# Fitting a nanobody to SrrA

The surface this nanobody covers on SrrA, a bacterial transcriptional regulatory protein, is made of helices with adjoining strands and loops. It offers both hydrophobic and charged side chains.

Target sequence: MRVLIVEDDFVGSRLMKKFLEAECFCHLAFDGREAIEAFETALLEEKPYDLMFLDIMMPEVNGIDVLKAVRDLEEQRGIAPDKGVKVIMTTAMNDADVIMEAFNARCDGYVVKPIRKEQIFEEIRNLGLLHPESP

Starting nanobody: DVQLVESGGGLVQPGGSLRLSCAASESIFRSKVMAWYRQGPGEQRELVAVIMDDGQAVYADSVKGRFTISRDNAKNMVYLLMSNLRPEDTAVYYCNRIWREPWGQGTQVTVSS

Folding the sequences together gives this model.
């Protein structure tokens, strides 16, 4: 499973990679532009990501803008809406309006920081990306 | 083994109320997030309300204060209580996970004077 972790906090992104690297091939992106470039490059190389963890609150290009760009790129390439990358938003706050905006933009789930290993794997299992018996 | 059955729609006058029900298979209901959508004549399907497994709910602006989403995790049921209905609420209503195939048949809500 190929995972793109999008987080502007270096410590946070490294922690998430450490949680996942035993089960997943993980790439890091530290801002929204880097994330979009990594996603598009993966599509062009025919090695698309299966999963993105996407921080909502990033400077300049926030996570919802990244999500919209990712969905636009998938549409341009003829990828069906239910066949696109699975996106789990990560957020520091449980704000209903922000969460609704993310779901309207077609995210697949969300996790409130601080991020715990058990919570991450539970969300991955809920998306059907791991065996039910995976950690 | 995936099944979604919406019910409770009907014809109602403006200002009226309806309660929609959704029976979901266990595999669908294991999703932590369930939602109601609607599709009006000639329109795209739109998200109306979202409910998390802990009961937290979020709503589209067009229905805030009038609609209430709820869930019964023991029965694998999701509900939508619609109050103060308006003609623009006329649509086929669907329940599902977030933007996932398959969809149920939906239940028709018609609000007419």
């Amino acid at each position: 499973m190929r995972v793109l972790i999008v987080e502007d906090d270096f410590v946070g992104s490294r922690l998430m990679k450490k949680f996942l690297e035993a089960e997943c091939f993980c790439h890091l992106a530290f801002d929204g532009r880097e994330a979009i470039e990594a996603f598009e490059t993966a599509l062009l190389e025919e090695k698309p990501y299966d999963l993105m963890f996407l921080d909502i609150m990033m400077p300049e290009v926030n996570g919802i803008d990244v999500l919209k760009a990712v969905r636009d790129l998938e549409e341009q390439r003829g990828i069906a809406p239910d066949k696109g990358v699975k996106v789990i938003m990560t957020t520091a706050m449980n704000d209903a309006d922000v969460i609704m905006e993310a779901f309207n933009a077609r995210c697949d789930g969300y996790v409130v920081k601080p991020i715990r290993k058990e919570q991450i794997f539970e969300e991955i299992r809920n998306l059907g990306l791991l065996h039910p018996e995976s950690p | 083994d995936v099944q979604l059955v919406e019910s409770g729609g009907g014809l109602v006058q403006p200002g009226g109320s309806l309660r929609l029900s959704c029976a979901a298979s266990e595999s669908i209901f294991r999703s932590k997030v369930m939602a109601w959508y609607r599709q009006g004549p000639g329109e795209q399907r739109e998200l109306v309300a979202v409910i998390m497994d802990d009961g937290q709910a979020v709503y589209a602006d067009s229905v805030k204060g009038r609609f209430t989403i709820s869930r019964d995790n023991a029965k694998n049921m999701v509900y939508l209580l619609m109050s103060n209905l308006r003609p623009e609420d006329t649509a086929v209503y669907y329940c599902n996970r977030i933007w996932r195939e398959p969809w149920g048949q939906g239940t028709q809500v018609t609000v007419s004077s």

All structures and outcomes here come from computation, and none has been measured. Residues are numbered sequentially along each chain, without an antibody numbering scheme. Each design changes the best nanobody so far, called the incumbent, and is compared with it.

## The CDR3 and CDR2 contacts

Problem: The binder's Arg100, in CDR3, forms a salt bridge with target Asp108 and lies near target Lys86. Determine whether R100W retains, exceeds or falls short of the starting design's predicted binding.

Solution: It falls far short, so Arg100 stays. The variant cannot be placed reliably on the target, leaving no contacts to interpret. Losing the positive charge may be to blame.

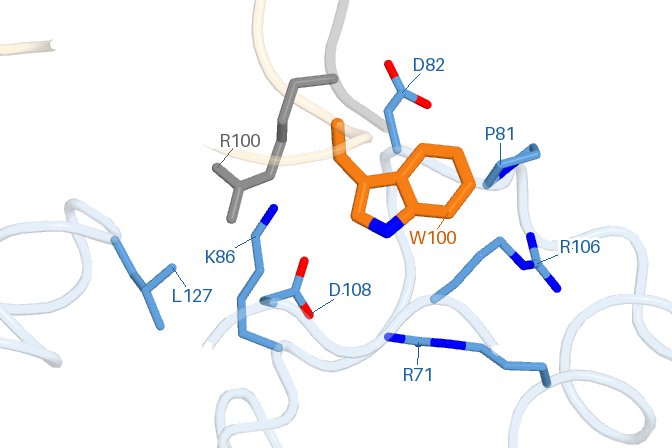
R100W near target Asp82, Lys86 and Asp108, with the old side chain gray, the new one orange and target residues blue. In every panel, a dashed line is a polar contact in that particular model; only those that persist from model to model count as bonds in the text.

Problem: Gln56, in CDR2, hydrogen-bonds to target Asn94. Imagine a binder that differs only by Q56Y. How would its affinity compare?

Solution: Predicted affinity is higher, and this design becomes the incumbent. Tyr56 rests against target Asn94 and Tyr110, suggesting that a broad ring offers more here than the hydrogen bond did.

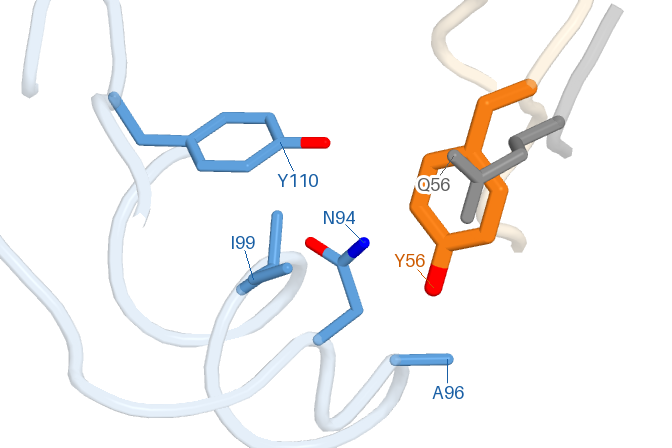
Q56Y with target Asn94, Ala96, Ile99 and Tyr110.

## CDR1 and the other loops

Problem: The binder's Ser31, in CDR1, grazes target Asn126, while its Tyr59, in CDR2, grazes target Met100. Characterise the binding outcome of S31R/Y59D.

Solution: Predicted binding is impaired, and the pair is dropped. Arg31 gains a salt bridge to target Glu122 and a backbone hydrogen bond to target Asn126, while Asp59 still only brushes target Met100. However, binder Lys32 loses its contact with target Asn126, and binder Lys64 its salt bridge to target Asp97. These losses may outweigh the gains, though neither change can be blamed alone.

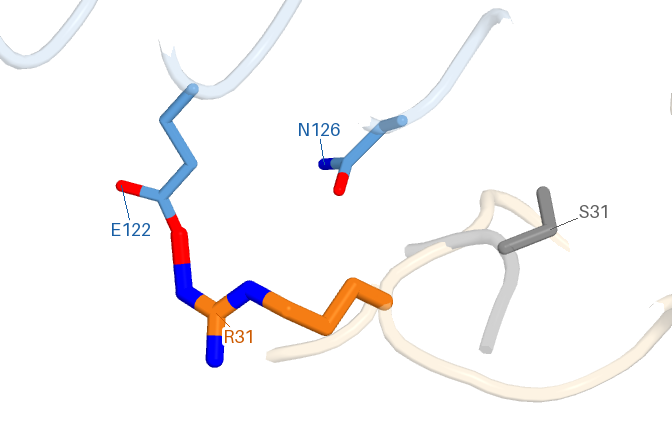
S31R with target Glu122 and Asn126.

Problem: In the incumbent, Tyr56 lies against target Asn94 and Tyr110, and Arg100 against target Lys86. Does Y56T/R100Y cost us anything in binding?

Solution: Yes, much predicted binding is lost, and the incumbent stands. Thr56 makes no lasting contact, while Tyr100 hydrogen-bonds to target Lys86 and Asp108. Those bonds apparently cannot make up for removing a ring at one site and a charge at the other, but the two effects are not separated.

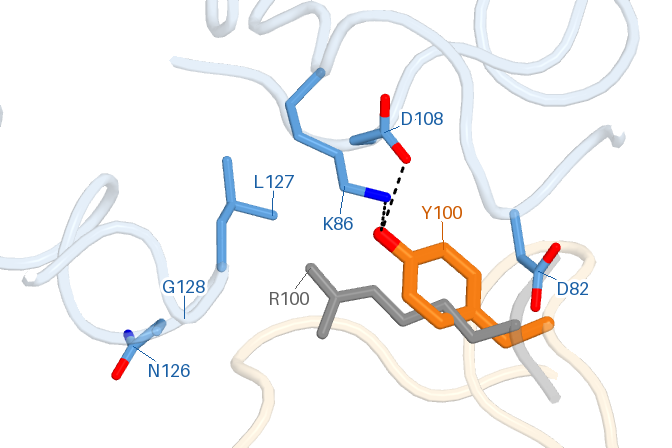
R100Y with target Asp82, Lys86 and Asp108.

Problem: Lys32, in CDR1, leans on target Asn126. Say whether K32D hurts or helps binding.

Solution: It is predicted to hurt, so Lys32 stays. Asp32 hydrogen-bonds to target Asn126 but sits close to target Glu123. Repulsion from this acidic stretch of helix is the likely cost.

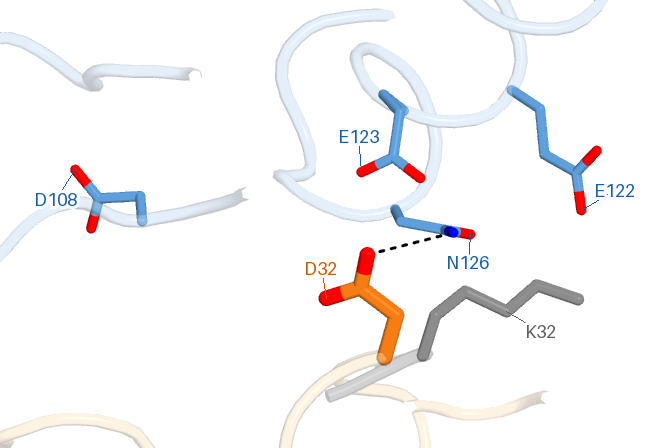
K32D with target Glu122, Glu123 and Asn126.

## The hydrophobic patch and its borders

Problem: Met52, in CDR2, contacts target Tyr110, and Ile98, in CDR3, contacts target Phe103. True or false: M52F/I98Y would outperform the incumbent.

Solution: True, it is predicted to bind better, and both changes carry forward. Phe52 meets target Ile99, and Tyr98 spans target Phe103, Cys107, Asp108 and Gly109, although binder Lys32 leaves target Asn126. Fuller packing may explain the gain, but the credit belongs to the pair.

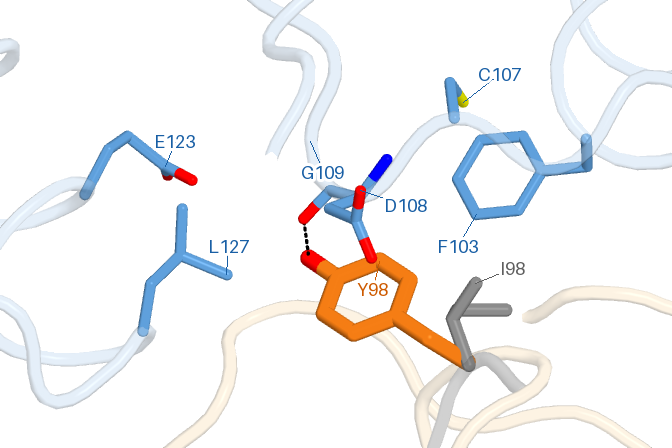
I98Y with target Phe103, Cys107, Asp108 and Gly109.

Problem: The binder's Tyr56 now only skims target Asn94, Ala96 and Ile99. Determine whether Y56T alone retains, exceeds or falls short of the incumbent's binding.

Solution: Its predicted binding falls short, so Tyr56 stays. Thr56 finds no stable partner. Even light contact from the ring seems useful, and threonine is probably too short to supply it.

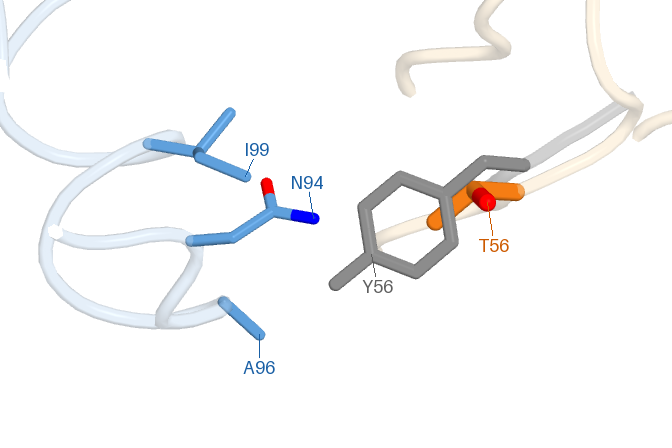
Y56T with target Asn94, Ala96 and Ile99.

Problem: The binder's Tyr98 covers target Phe103 and the stretch from Cys107 to Gly109. Imagine a version differing only by Y98E. How would its affinity compare?

Solution: Modelled affinity is far lower, and the change is discarded. Glu98 loses that packing and brings a carboxylate close to target Asp108. The two negative charges probably repel.

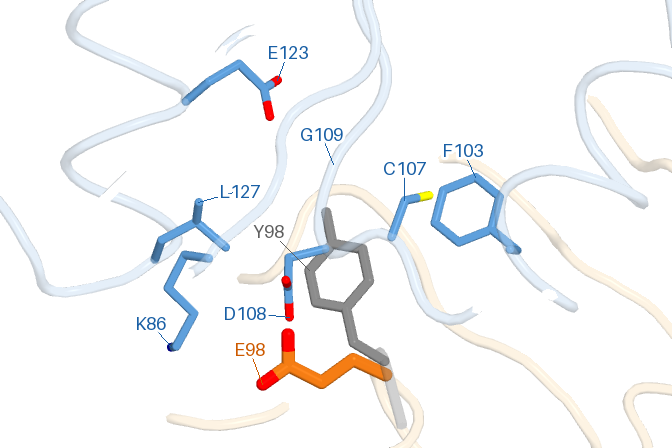
Y98E with target Phe103, Cys107, Asp108 and Gly109.

Problem: Return to the binder's Tyr56, in light contact with target Asn94, Ala96 and Ile99. Characterise the binding outcome of Y56D.

Solution: Predicted binding is severely impaired, and the incumbent stands. No dependable bound arrangement emerges, so any explanation is tentative. Aspartate lacks the ring's reach, and its charge would be costly to shield from water beside nonpolar side chains.

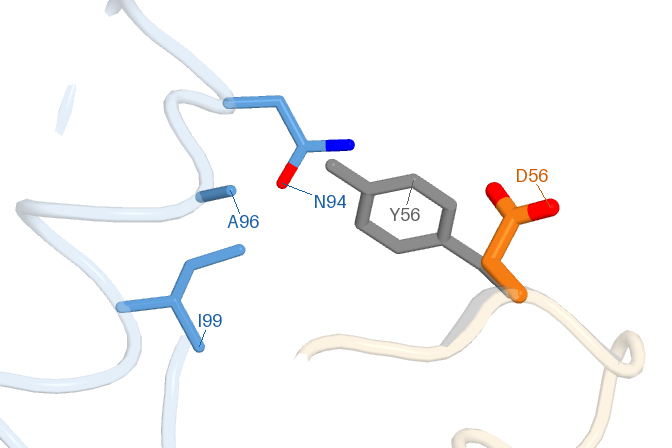
Y56D laid onto the earlier design's pose, with target Asn94, Ala96 and Ile99.

## Around the target's Asp108 and Ile99

Problem: In this incumbent, Arg100 makes only glancing contact with target Asp108. Does R100K cost us anything in binding?

Solution: No, predicted binding holds about level, and without a gain the incumbent keeps Arg100. Lys100 just reaches target Asn126 and Leu127. A tie despite different contacts suggests that the shared positive charge matters more than one exact pairing.

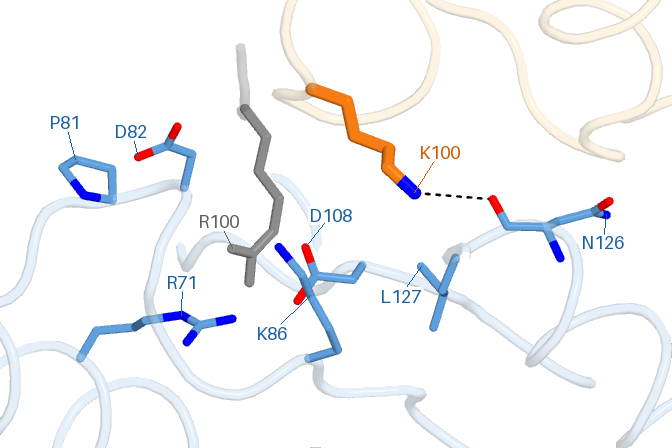
R100K with target Asp108, Asn126 and Leu127.

Problem: The binder's Phe52 sits against target Ile99. Say whether F52V hurts or helps binding.

Solution: It hurts predicted binding, so Phe52 stays. Val52 hardly reaches target Ile99. Binder Val50 picks up that residue and binder Tyr56 engages target Ala96, while binder Leu47 loses target Asn104. The rearrangement apparently fails to replace the larger side chain.

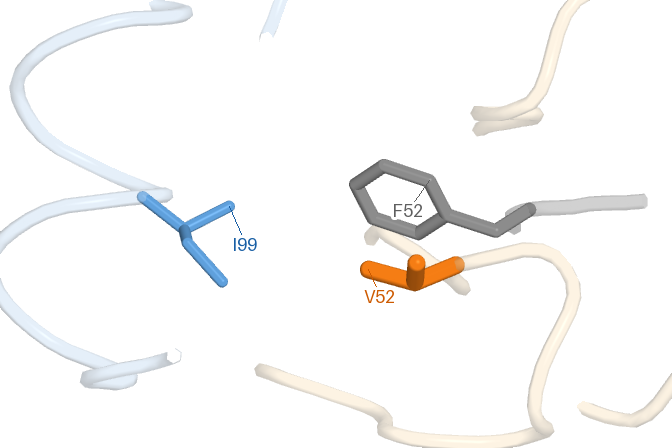
F52V with target Ile99.

## CDR3 and the target's loops

Problem: The binder's Arg100 still only brushes target Asp108. True or false: R100T would outperform the incumbent.

Solution: False, it is predicted to bind far worse and is dropped. Thr100 makes faint contact with target Lys86. Such sparse contacts do not explain so large a loss, though longer-range attraction to the target's acidic residues might.

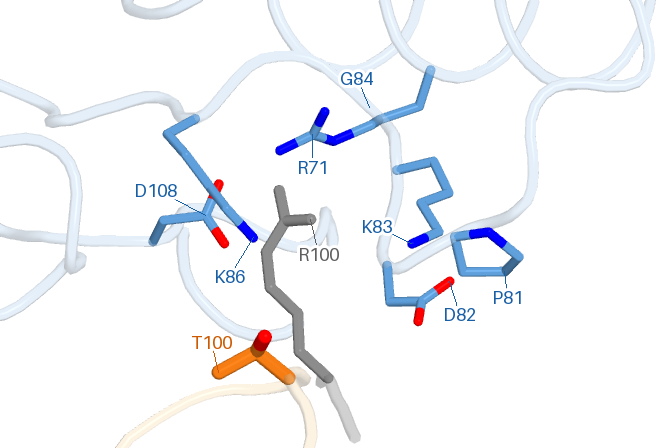
R100T with target Asp82, Lys86 and Asp108.

Problem: The binder's Tyr98 lies across target Phe103, Cys107, Asp108 and Gly109. Determine whether Y98T retains, exceeds or falls short of the incumbent's binding.

Solution: It exceeds it in the prediction and becomes the incumbent. Thr98 merely grazes target Asp108, and binder Leu47 loses target Asn104, but binder Arg100 now settles against target Asp82. A small, neutral residue may let CDR3 seat differently. This also suggests that Y98E suffered more from its charge than from losing the ring.

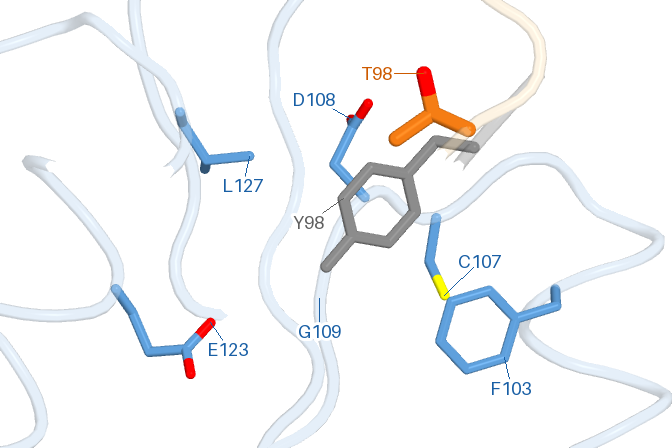
Y98T with target Phe103, Cys107, Asp108 and Gly109.

Problem: Glu101, in CDR3, rests against target Asp82 and makes a backbone hydrogen bond with it. Imagine a version differing only by E101D. How would its affinity compare?

Solution: Expected affinity is roughly unchanged, and Glu101 stays. Asp101 still contacts target Asp82, but without the hydrogen bond and with the like charges close together. Binder Leu47 regains target Asn104, so small effects may cancel.

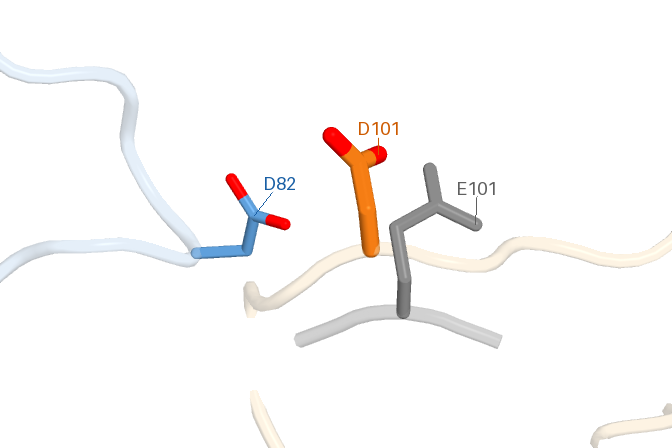
E101D with target Asp82.

Problem: The binder's Arg100 now hydrogen-bonds to the target's backbone at Asp82, Gly84 and Val85. It also lies against target Asp82 and Lys86, near target Arg71, and forms a salt bridge with target Asp108. Characterise the binding outcome of R100S.

Solution: Predicted binding is greatly impaired, so Arg100 stays. Ser100 offers only a hydrogen bond to target Lys86. As with threonine, a short, neutral side chain seems unable to replace a long, positive one.

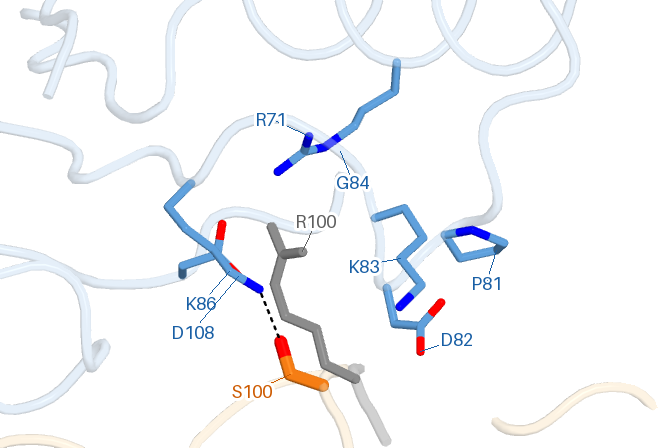
R100S with target Arg71, Asp82, Gly84, Lys86 and Asp108.

## The whole interface

The best design overall carries M52F/Q56Y/I98T. It is predicted to bind far better than the start, and its modelled interface is moderately confident.

Final nanobody: DVQLVESGGGLVQPGGSLRLSCAASESIFRSKVMAWYRQGPGEQRELVAVIFDDGYAVYADSVKGRFTISRDNAKNMVYLLMSNLRPEDTAVYYCNRTWREPWGQGTQVTVSS

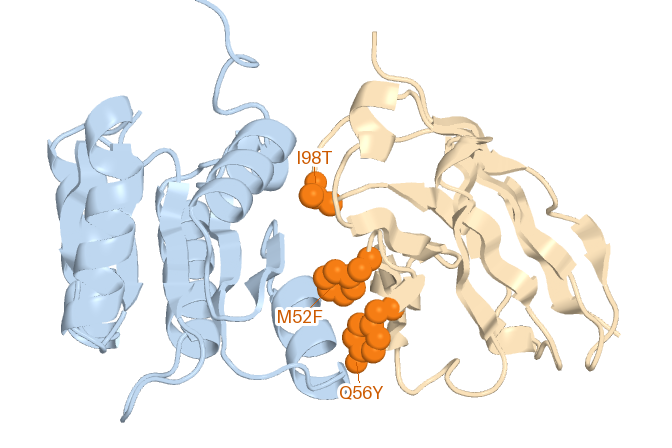
The final complex, with the target pale blue, the binder pale orange and the side chains that differ from the start as orange spheres.

What does SrrA want from a binder? The predictions most consistently favor a long, positive side chain at binder position 100, facing target Asp82 and Asp108. Arginine serves, and lysine ties with it in an earlier incumbent, while every design with a neutral residue there fares far worse. At binder position 98 they favor small, neutral threonine, even though tyrosine touches more of the target.

In CDR2 they favor aromatic rings at positions 52 and 56, although Tyr56 has no firm contact in the final model. Binder Phe52 joins Val33, Leu47, Val50 and Val58 in covering the target's hydrophobic patch around Ile99, Met100 and Phe103. Those other binder positions are untested, as is Lys64, which pairs with target Asp97. Binder Lys32 pairs with target Glu122.

The predictions argue against shrinking binder positions 52, 56 or 100, and against acidic residues at 32, 56 or 98.